Design review of a minibinder against a BolA family protein

The target was a BolA family transcriptional regulator from Alphaproteobacteria, possibly a single domain of the full protein. The binding site spanned a helix, the neighbouring strands and the loops around them.

Target sequence: MTVRDTITKKLSEAFAPESLDVADESHLHEGHAGHRPGGETHFRVYIVSKAFEGKTRVDRHRMINTLLAPELSGSVHALAIHAHAPGENSRRPAPAEACKH

Starting binder, 94 residues: PTFPDVMRDRVELSGMVPYYGMHIESATEERAVIKARVPASRRMMDLLRAIWEDAALAAEEMTGRRYRLRIEPRPAGGGLADVTITLTRLSPNQ

Modelled complex:
Amino acid sequence: MTVRDTITKKLSEAFAPESLDVADESHLHEGHAGHRPGGETHFRVYIVSKAFEGKTRVDRHRMINTLLAPELSGSVHALAIHAHAPGENSRRPAPAEACKH
Amino acid sequence: PTFPDVMRDRVELSGMVPYYGMHIESATEERAVIKARVPASRRMMDLLRAIWEDAALAAEEMTGRRYRLRIEPRPAGGGLADVTITLTRLSPNQ
Repeated sequence: MTVRDTITKKLSEAFAPESLDVADESHLHEGHAGHRPGGETHFRVYIVSKAFEGKTRVDRHRMINTLLAPELSGSVHALAIHAHAPGENSRRPAPAEACKH
Repeated sequence: PTFPDVMRDRVELSGMVPYYGMHIESATEERAVIKARVPASRRMMDLLRAIWEDAALAAEEMTGRRYRLRIEPRPAGGGLADVTITLTRLSPNQ
């Protein structure tokens, strides 16, 4: 079971999302510190779930990071979170637009 | 919670403290400065932007005021960059 699969399973079971995308954005960097060959260290999560209705961005971040604490204390070095409730008209950037930042 | 408390939580829950030395250098109600040493790559900068843009939006939601995010890398050798991440509260006229 990959780290990506573990994150995906945990988010699905905890939040029953209407939309979920877990992207491994790891790079093999030529830098010296903190880098691990093989990837699965940097992730971006896009999640839409009714579980986030009435929750602030602070709450949503805490809910997700608490769920994923084992992964964040292990192999995951960075995690970007885009968490929305269905009524917020969440819009995921097109891949080309996301690459421009 | 206060703006500094939220910024502290965002650092402490990030997973980046042990690997990239991420820490709060200073935090007031108007401004937070976060420092880290990370790989000097565009994708790392994009990931930091995504992480800290959500933090800026959380701050806006909490305080009713807009915050400007700046991410300023400086080469540190060995393919690394010393990054300064700054969130600054904008005046009501901005």

The binder's first helix lay against target V58, H61, R62 and N65, and the loop after it reached target H77. Its second helix crossed the target's strands at H42 and A78 to A80 and continued to target R57. All structures and binding effects here were computed, and would need experiments to confirm them. Every mutation was made in the binder, and each mutant was compared with its parent, the best design at the time.

The first mutant carried S14→T in the first helix, where serine had only grazed target L72, H77 and A78. It was predicted to grip the target far more loosely than the parent. T14 formed a backbone-to-backbone hydrogen bond with target L79, and binder Y20 moved its packing from target H77 to H42. These changes did not explain so large a loss.

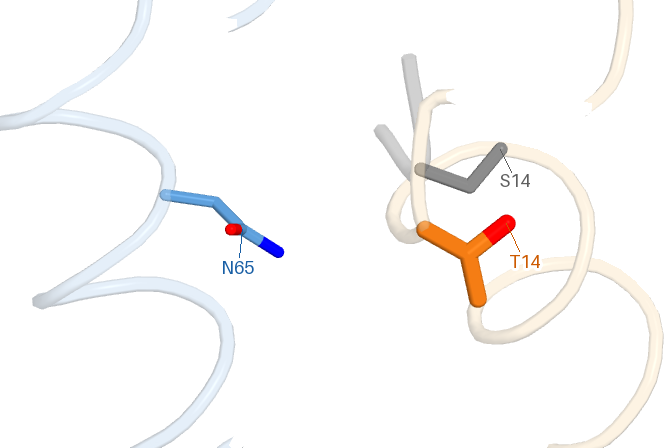
S14→T near target N65, with the old side chain gray, the new one orange and the target blue. In every panel, a dashed line is a polar contact in that particular model; some don't hold up in repeat predictions, and the text doesn't count them.

Next came S41→Y, D54→N and E61→V. S41, in a loop, had no steady contact; on the second helix, D54 had formed a salt bridge with target R57, and E61 had touched target T56 and hydrogen-bonded to the R57 backbone. The set was predicted to make a much poorer binder. No reliable pose emerged. Removing the acids around target R57 was a plausible cause, though neither change was tested alone.

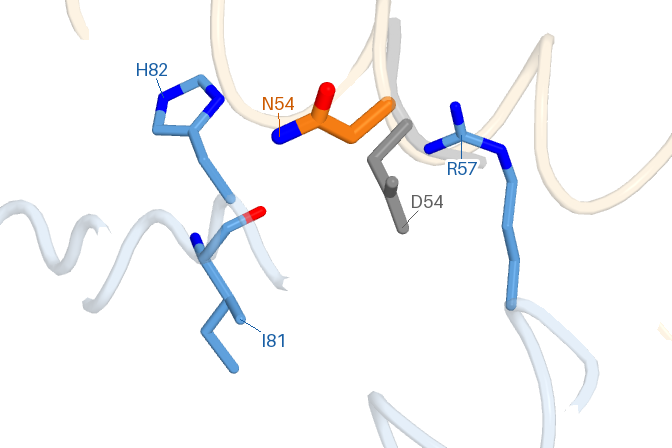
D54→N laid onto the parent's pose, with target R57, I81 and H82.

R10→G, L47→R and A50→K involved both helices. R10 had bonded to the backbone of target R57 and leaned on H61, L47 had covered target H42, A78 and A80, and A50 had brushed target R44, A80 and H82. The modelled interaction lost much of its strength, and the binder could not be placed with confidence. Glycine may have loosened the first helix, or the new positive charges may have fitted badly near target R44.

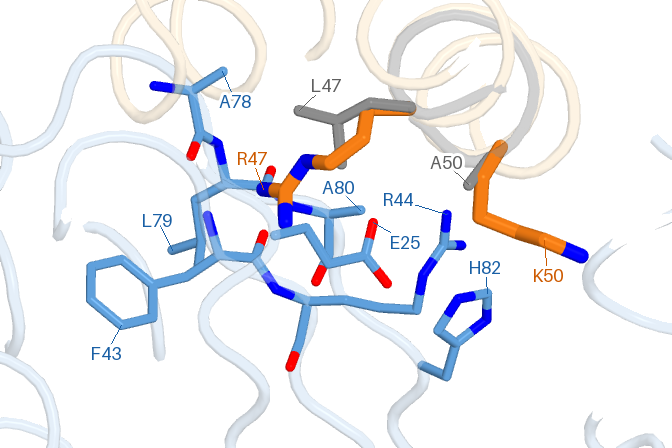
L47→R and A50→K laid onto the parent's pose, with target R44, A78, A80 and H82.

D9→A replaced a first-helix acid that had paired with target R62. The predicted grip was far looser than the parent's, with no dependable pose. Since alanine generally suits a helix, the missing salt bridge was the likely reason.

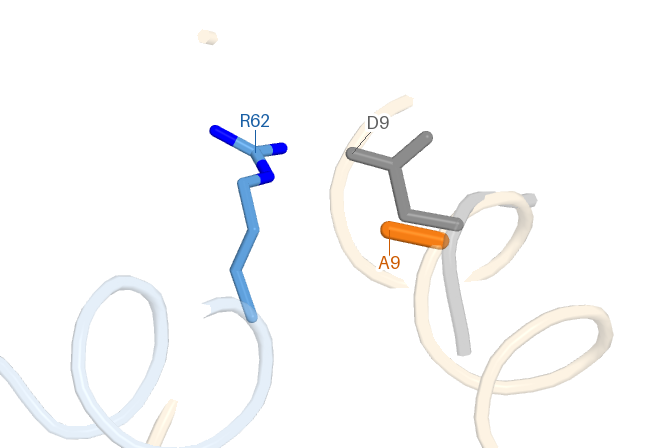
D9→A laid onto the parent's pose, with target R62.

Another mutant combined S14→W, R49→N and L57→Y. S14 had lightly touched target L72, H77 and A78; on the second helix, R49 had no lasting partner and L57 had rested against target R57. A much poorer binder was predicted, and its placement was uncertain. Tryptophan may have been too large for position 14, but its effect could not be separated from the others.

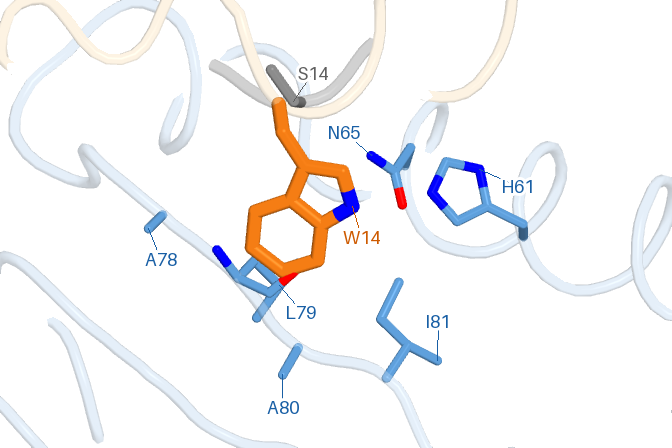
S14→W laid onto the parent's pose, with target H61, N65 and A78 to I81.

L13→F, M16→H and I51→M altered hydrophobic residues in the first helix, the following loop and the second helix. L13 had met target H61 and N65, M16 target A78, and I51 target L79 and A80. The computed interaction was far weaker than the parent's and gave no trustworthy pose. This patch may have depended on the shapes of the original side chains.

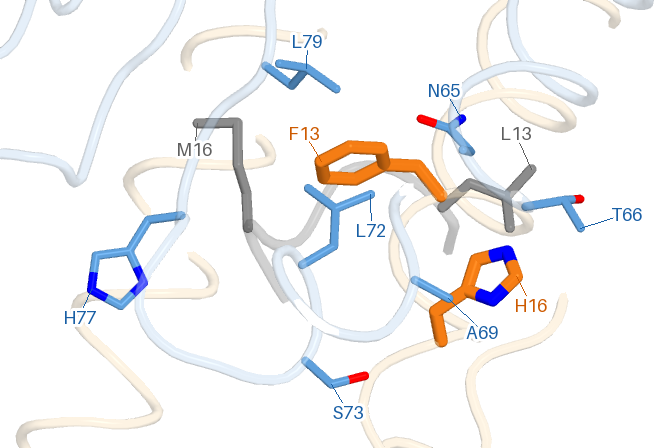
L13→F and M16→H, with target N65, L72, H77 and L79.

S41→Q changed only a loop serine with no steady target contact. The mutant was predicted to hold the target far more loosely, and no clear pose was found. The contacts offered no explanation.

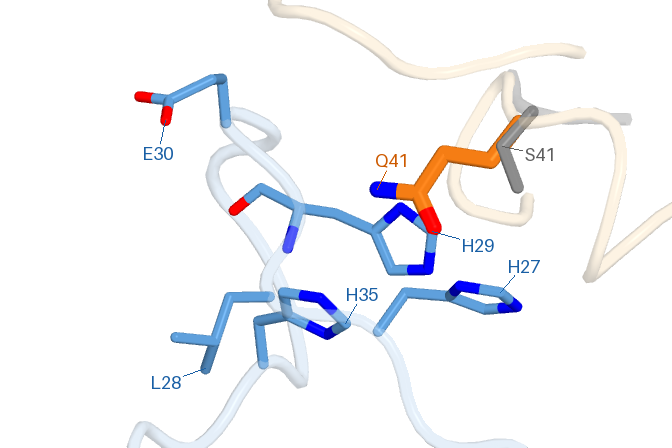
S41→Q laid onto the parent's pose, with target H27 to E30 and H35.

R10→E reversed the charge of the residue that had touched target H61 and the R57 backbone. It was predicted to leave a much poorer binder. E10 formed a salt bridge with target R57, but the pose shifted, taking binder L47 off target H42 and binder E61 off target T56. The new ion pair apparently did not repay the lost contacts.

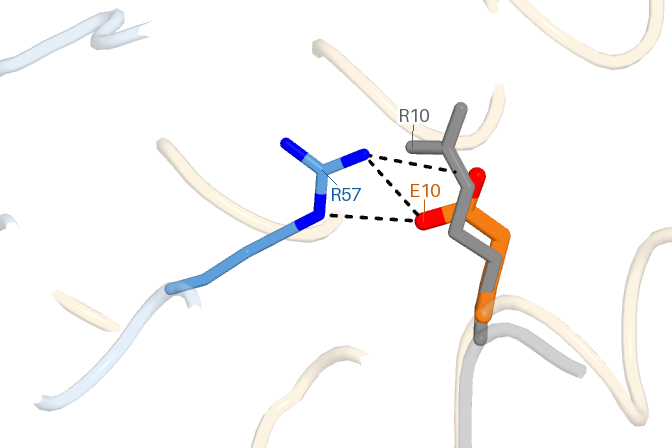
R10→E beside target R57, with the parent laid onto the mutant's pose.

Y19→K lay in the loop after the first helix, where tyrosine had bonded to the backbone of target G74 and rested on H77. The modelled interaction gained strength over the parent. K19 kept those contacts and added hydrogen bonds to the backbone of target L72 and V76, while binder R43 gained packing against target E25. Lysine's flexible, positively charged tip probably suited the backbone carbonyls clustered there. This mutant became the parent.

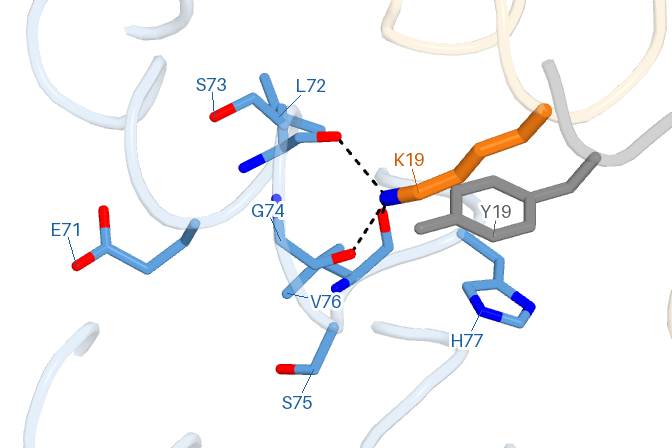
Y19→K, with target E71 to H77.

L47→N, A58→F and E61→D all fell on the second helix. L47 had contacted target H42, A58 target R57, and E61 target T56 and R57, including the latter's backbone. The predicted grip was far looser, and no pose was convincing. Lost hydrophobic contact, crowding at target R57 or the shorter acid could each have contributed.

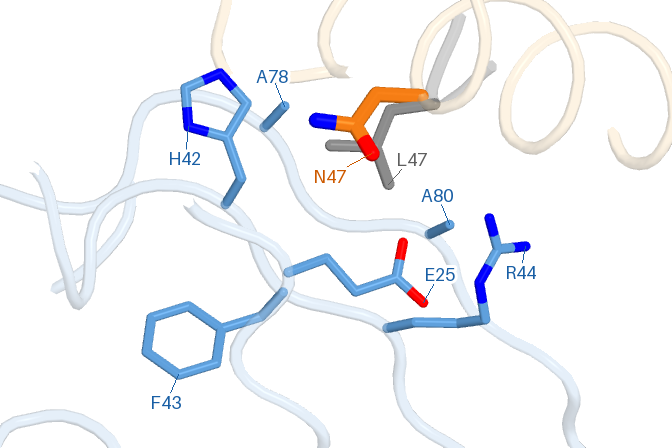
L47→N laid onto the parent's pose, with target E25, H42, A78 and A80.

S14→T was then made in the K19 parent, where serine just reached target L72. A much poorer binder was predicted. The backbone bond to target L79 appeared again, but the pose shifted, and binder K19 and Y20 lost hydrogen bonds to target G74 and H77, respectively. Disturbing that loop may have outweighed the gain.

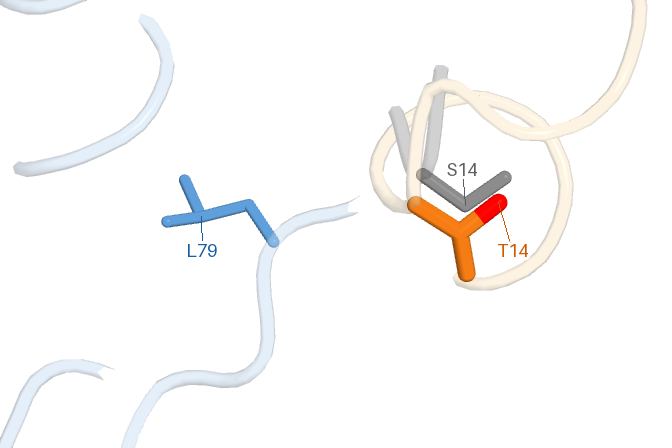
S14→T beside target L79, with the parent laid onto the mutant's pose.

R10→S shortened the side chain that had reached target H61 and the R57 backbone. The computed interaction lost a great deal of strength. S10 made no steady contact, and binder V6 left target V58, although binder D9 and D54 picked up target V58 and H61, respectively. Serine was probably too small to fill the space against target H61.

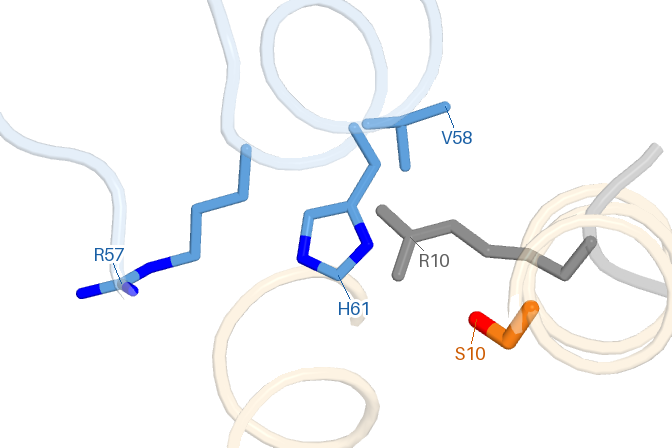
R10→S, with target R57, V58 and H61.

M62→E replaced a second-helix methionine that had no lasting contact with the target. The mutant was predicted to grip more tightly than the parent. E62 settled against target V58, and binder D9 added packing against target R62. An extra acid may have suited this arginine-rich region, although E62 showed no salt bridge of its own. It was carried forward with K19.

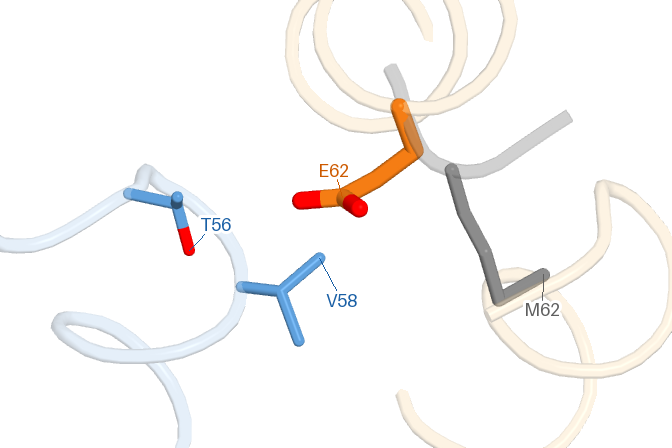
M62→E, with target T56 and V58.

L47→F, A58→G and R68→S followed. L47 had touched target H42 and A58 target R57, while R68, on a strand, had no steady contact. Together they were predicted to make a much poorer binder. F47 spread over target H42, F43 and A78 to A80, but the pose moved and the first helix lost contacts with target V58, R62 and the R57 backbone. The larger ring may have displaced the binder, or glycine may have destabilized the second helix.

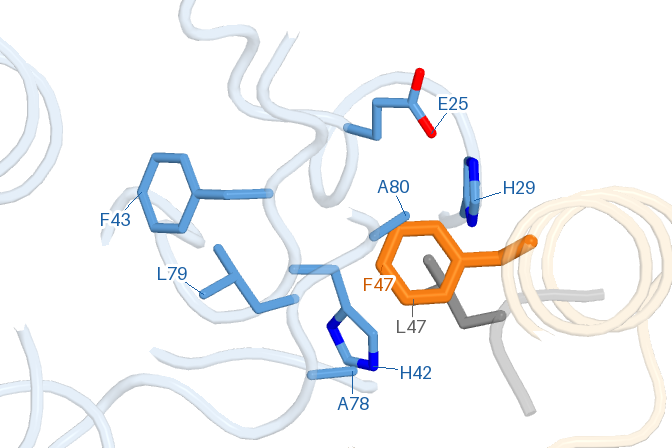
L47→F, with target H42, F43 and A78 to A80.

R43→F, M44→S and E61→H changed both ends of the second helix. R43 had formed a salt bridge and backbone hydrogen bond with target E25 and touched L28, M44 had met target A78, and E61 had engaged target T56 and the R57 backbone. The modelled interaction weakened greatly, leaving the pose unresolved. Losing the anchoring at either end could have been responsible.

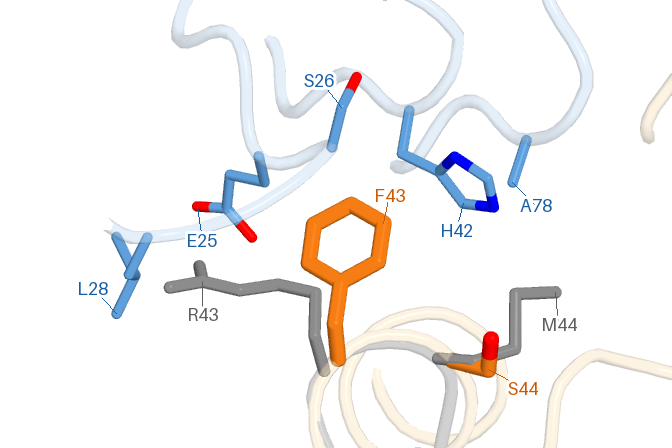
R43→F and M44→S laid onto the parent's pose, with target E25, L28, H42 and A78.

S14→T was also made in the parent carrying K19 and E62, where serine still grazed target L72. The predicted grip was looser. T14 only brushed its target neighbours, with no bond to L79, and in the shifted pose binder D9 lost packing against target R62 and binder R43 lost its bond to the target E25 backbone. The added methyl group seemed to require an adjustment that this parent accommodated poorly.

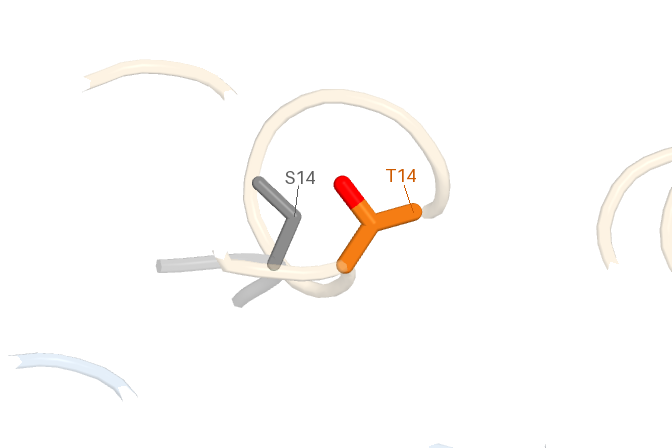
Close-up of S14→T, with no target residue near enough to be drawn.

R10→M, S14→T and D54→E were then combined. R10 had contacted target H61 and the R57 backbone, S14 had skimmed target L72, and D54 had paired with target R57. The combination was predicted to give a better binder. M10 kept the packing against target H61, T14 made the backbone bond with target L79, and the longer E54 retained the salt bridge while touching and hydrogen-bonding to target H82. Because S14→T alone had lowered predicted binding in this same parent, one or both companions probably accommodated it or outweighed its cost. All three were carried forward.

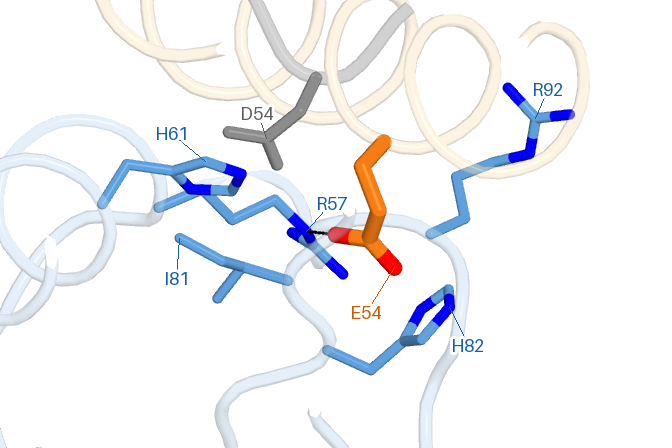
D54→E, with target R57, H61, I81, H82 and R92.

T14→L, A50→Y and E60→D were made together. T14 had bonded to the backbone of target L79, A50 had lightly met target R44, A80 and H82, and second-helix E60 had formed a salt bridge with target R92. The computed interaction was far weaker than the parent's. Y50 packed along target A80 to H82 and made hydrogen bonds there, but the pose shifted, L14 only grazed target H61, D60 had no steady partner, and binder Y20 lost its packing against target H42 and H77. The bulkier residues may have pushed the binder out of register, and the shorter acid may have fallen short of target R92.

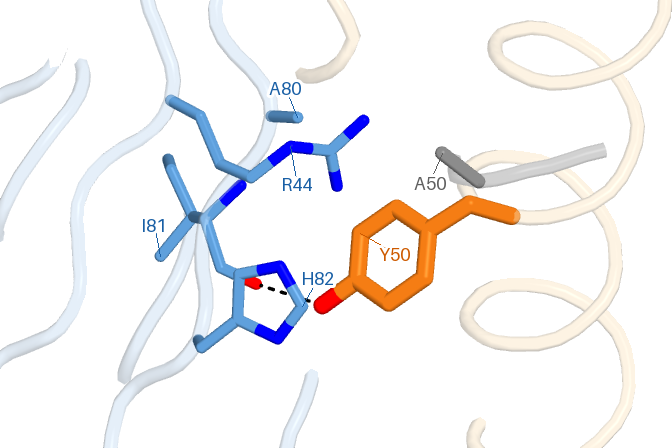
A50→Y, with target R44, A80, I81 and H82.

The best design overall carried R10→M, S14→T, Y19→K, D54→E and M62→E, and was predicted to bind far better than the starting binder.

Final sequence: PTFPDVMRDMVELTGMVPKYGMHIESATEERAVIKARVPASRRMMDLLRAIWEEAALAAEEETGRRYRLRIEPRPAGGGLADVTITLTRLSPNQ

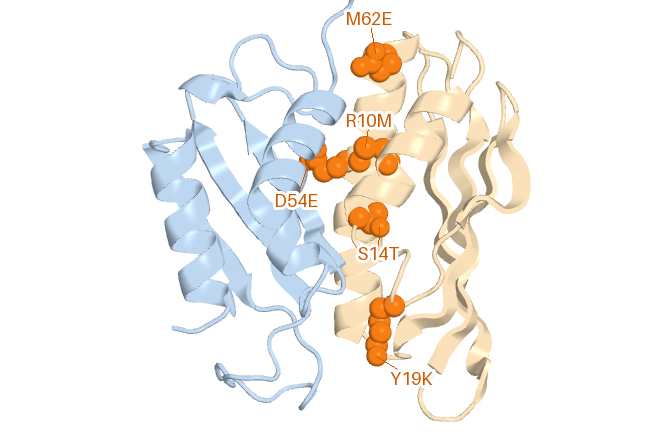
The whole final complex, with the target pale blue, the binder pale orange and the side chains changed from the start as orange spheres.

The predictions favored a binder that met the target's arginines with acids: D9 at target R62, E54 at target R57 and H82, E60 at target R92, and E61 at the target R57 backbone. Of these, only D9 was tested alone. They also favored lysine at binder position 19, beside the target loop leading to H77, and glutamate at position 62. Each helped as a single mutation, although neither K19's hydrogen bonds to the backbone nor E62's contact persisted in the final model.

For packing, the favored design used medium-sized hydrophobic side chains, with binder M10 and L13 against target H61, and binder M16, M44, L47 and I51 over the target's strands. Binder Y20 and R43 held the neighbouring edge at target H42 and E25, while binder positions 14, 50 and 58 stayed small. Threonine at 14 was favored only alongside M10 and E54. The predictions argued against removing the acid at binder position 9, placing serine or glutamate at 10, or placing glutamine at 41. Less directly, since these mutations came in groups, they disfavored bulky residues at 14, 50 and 58, and replacements for binder L47 or E61. New local contacts did not improve predicted binding when they came with a shifted pose and losses elsewhere.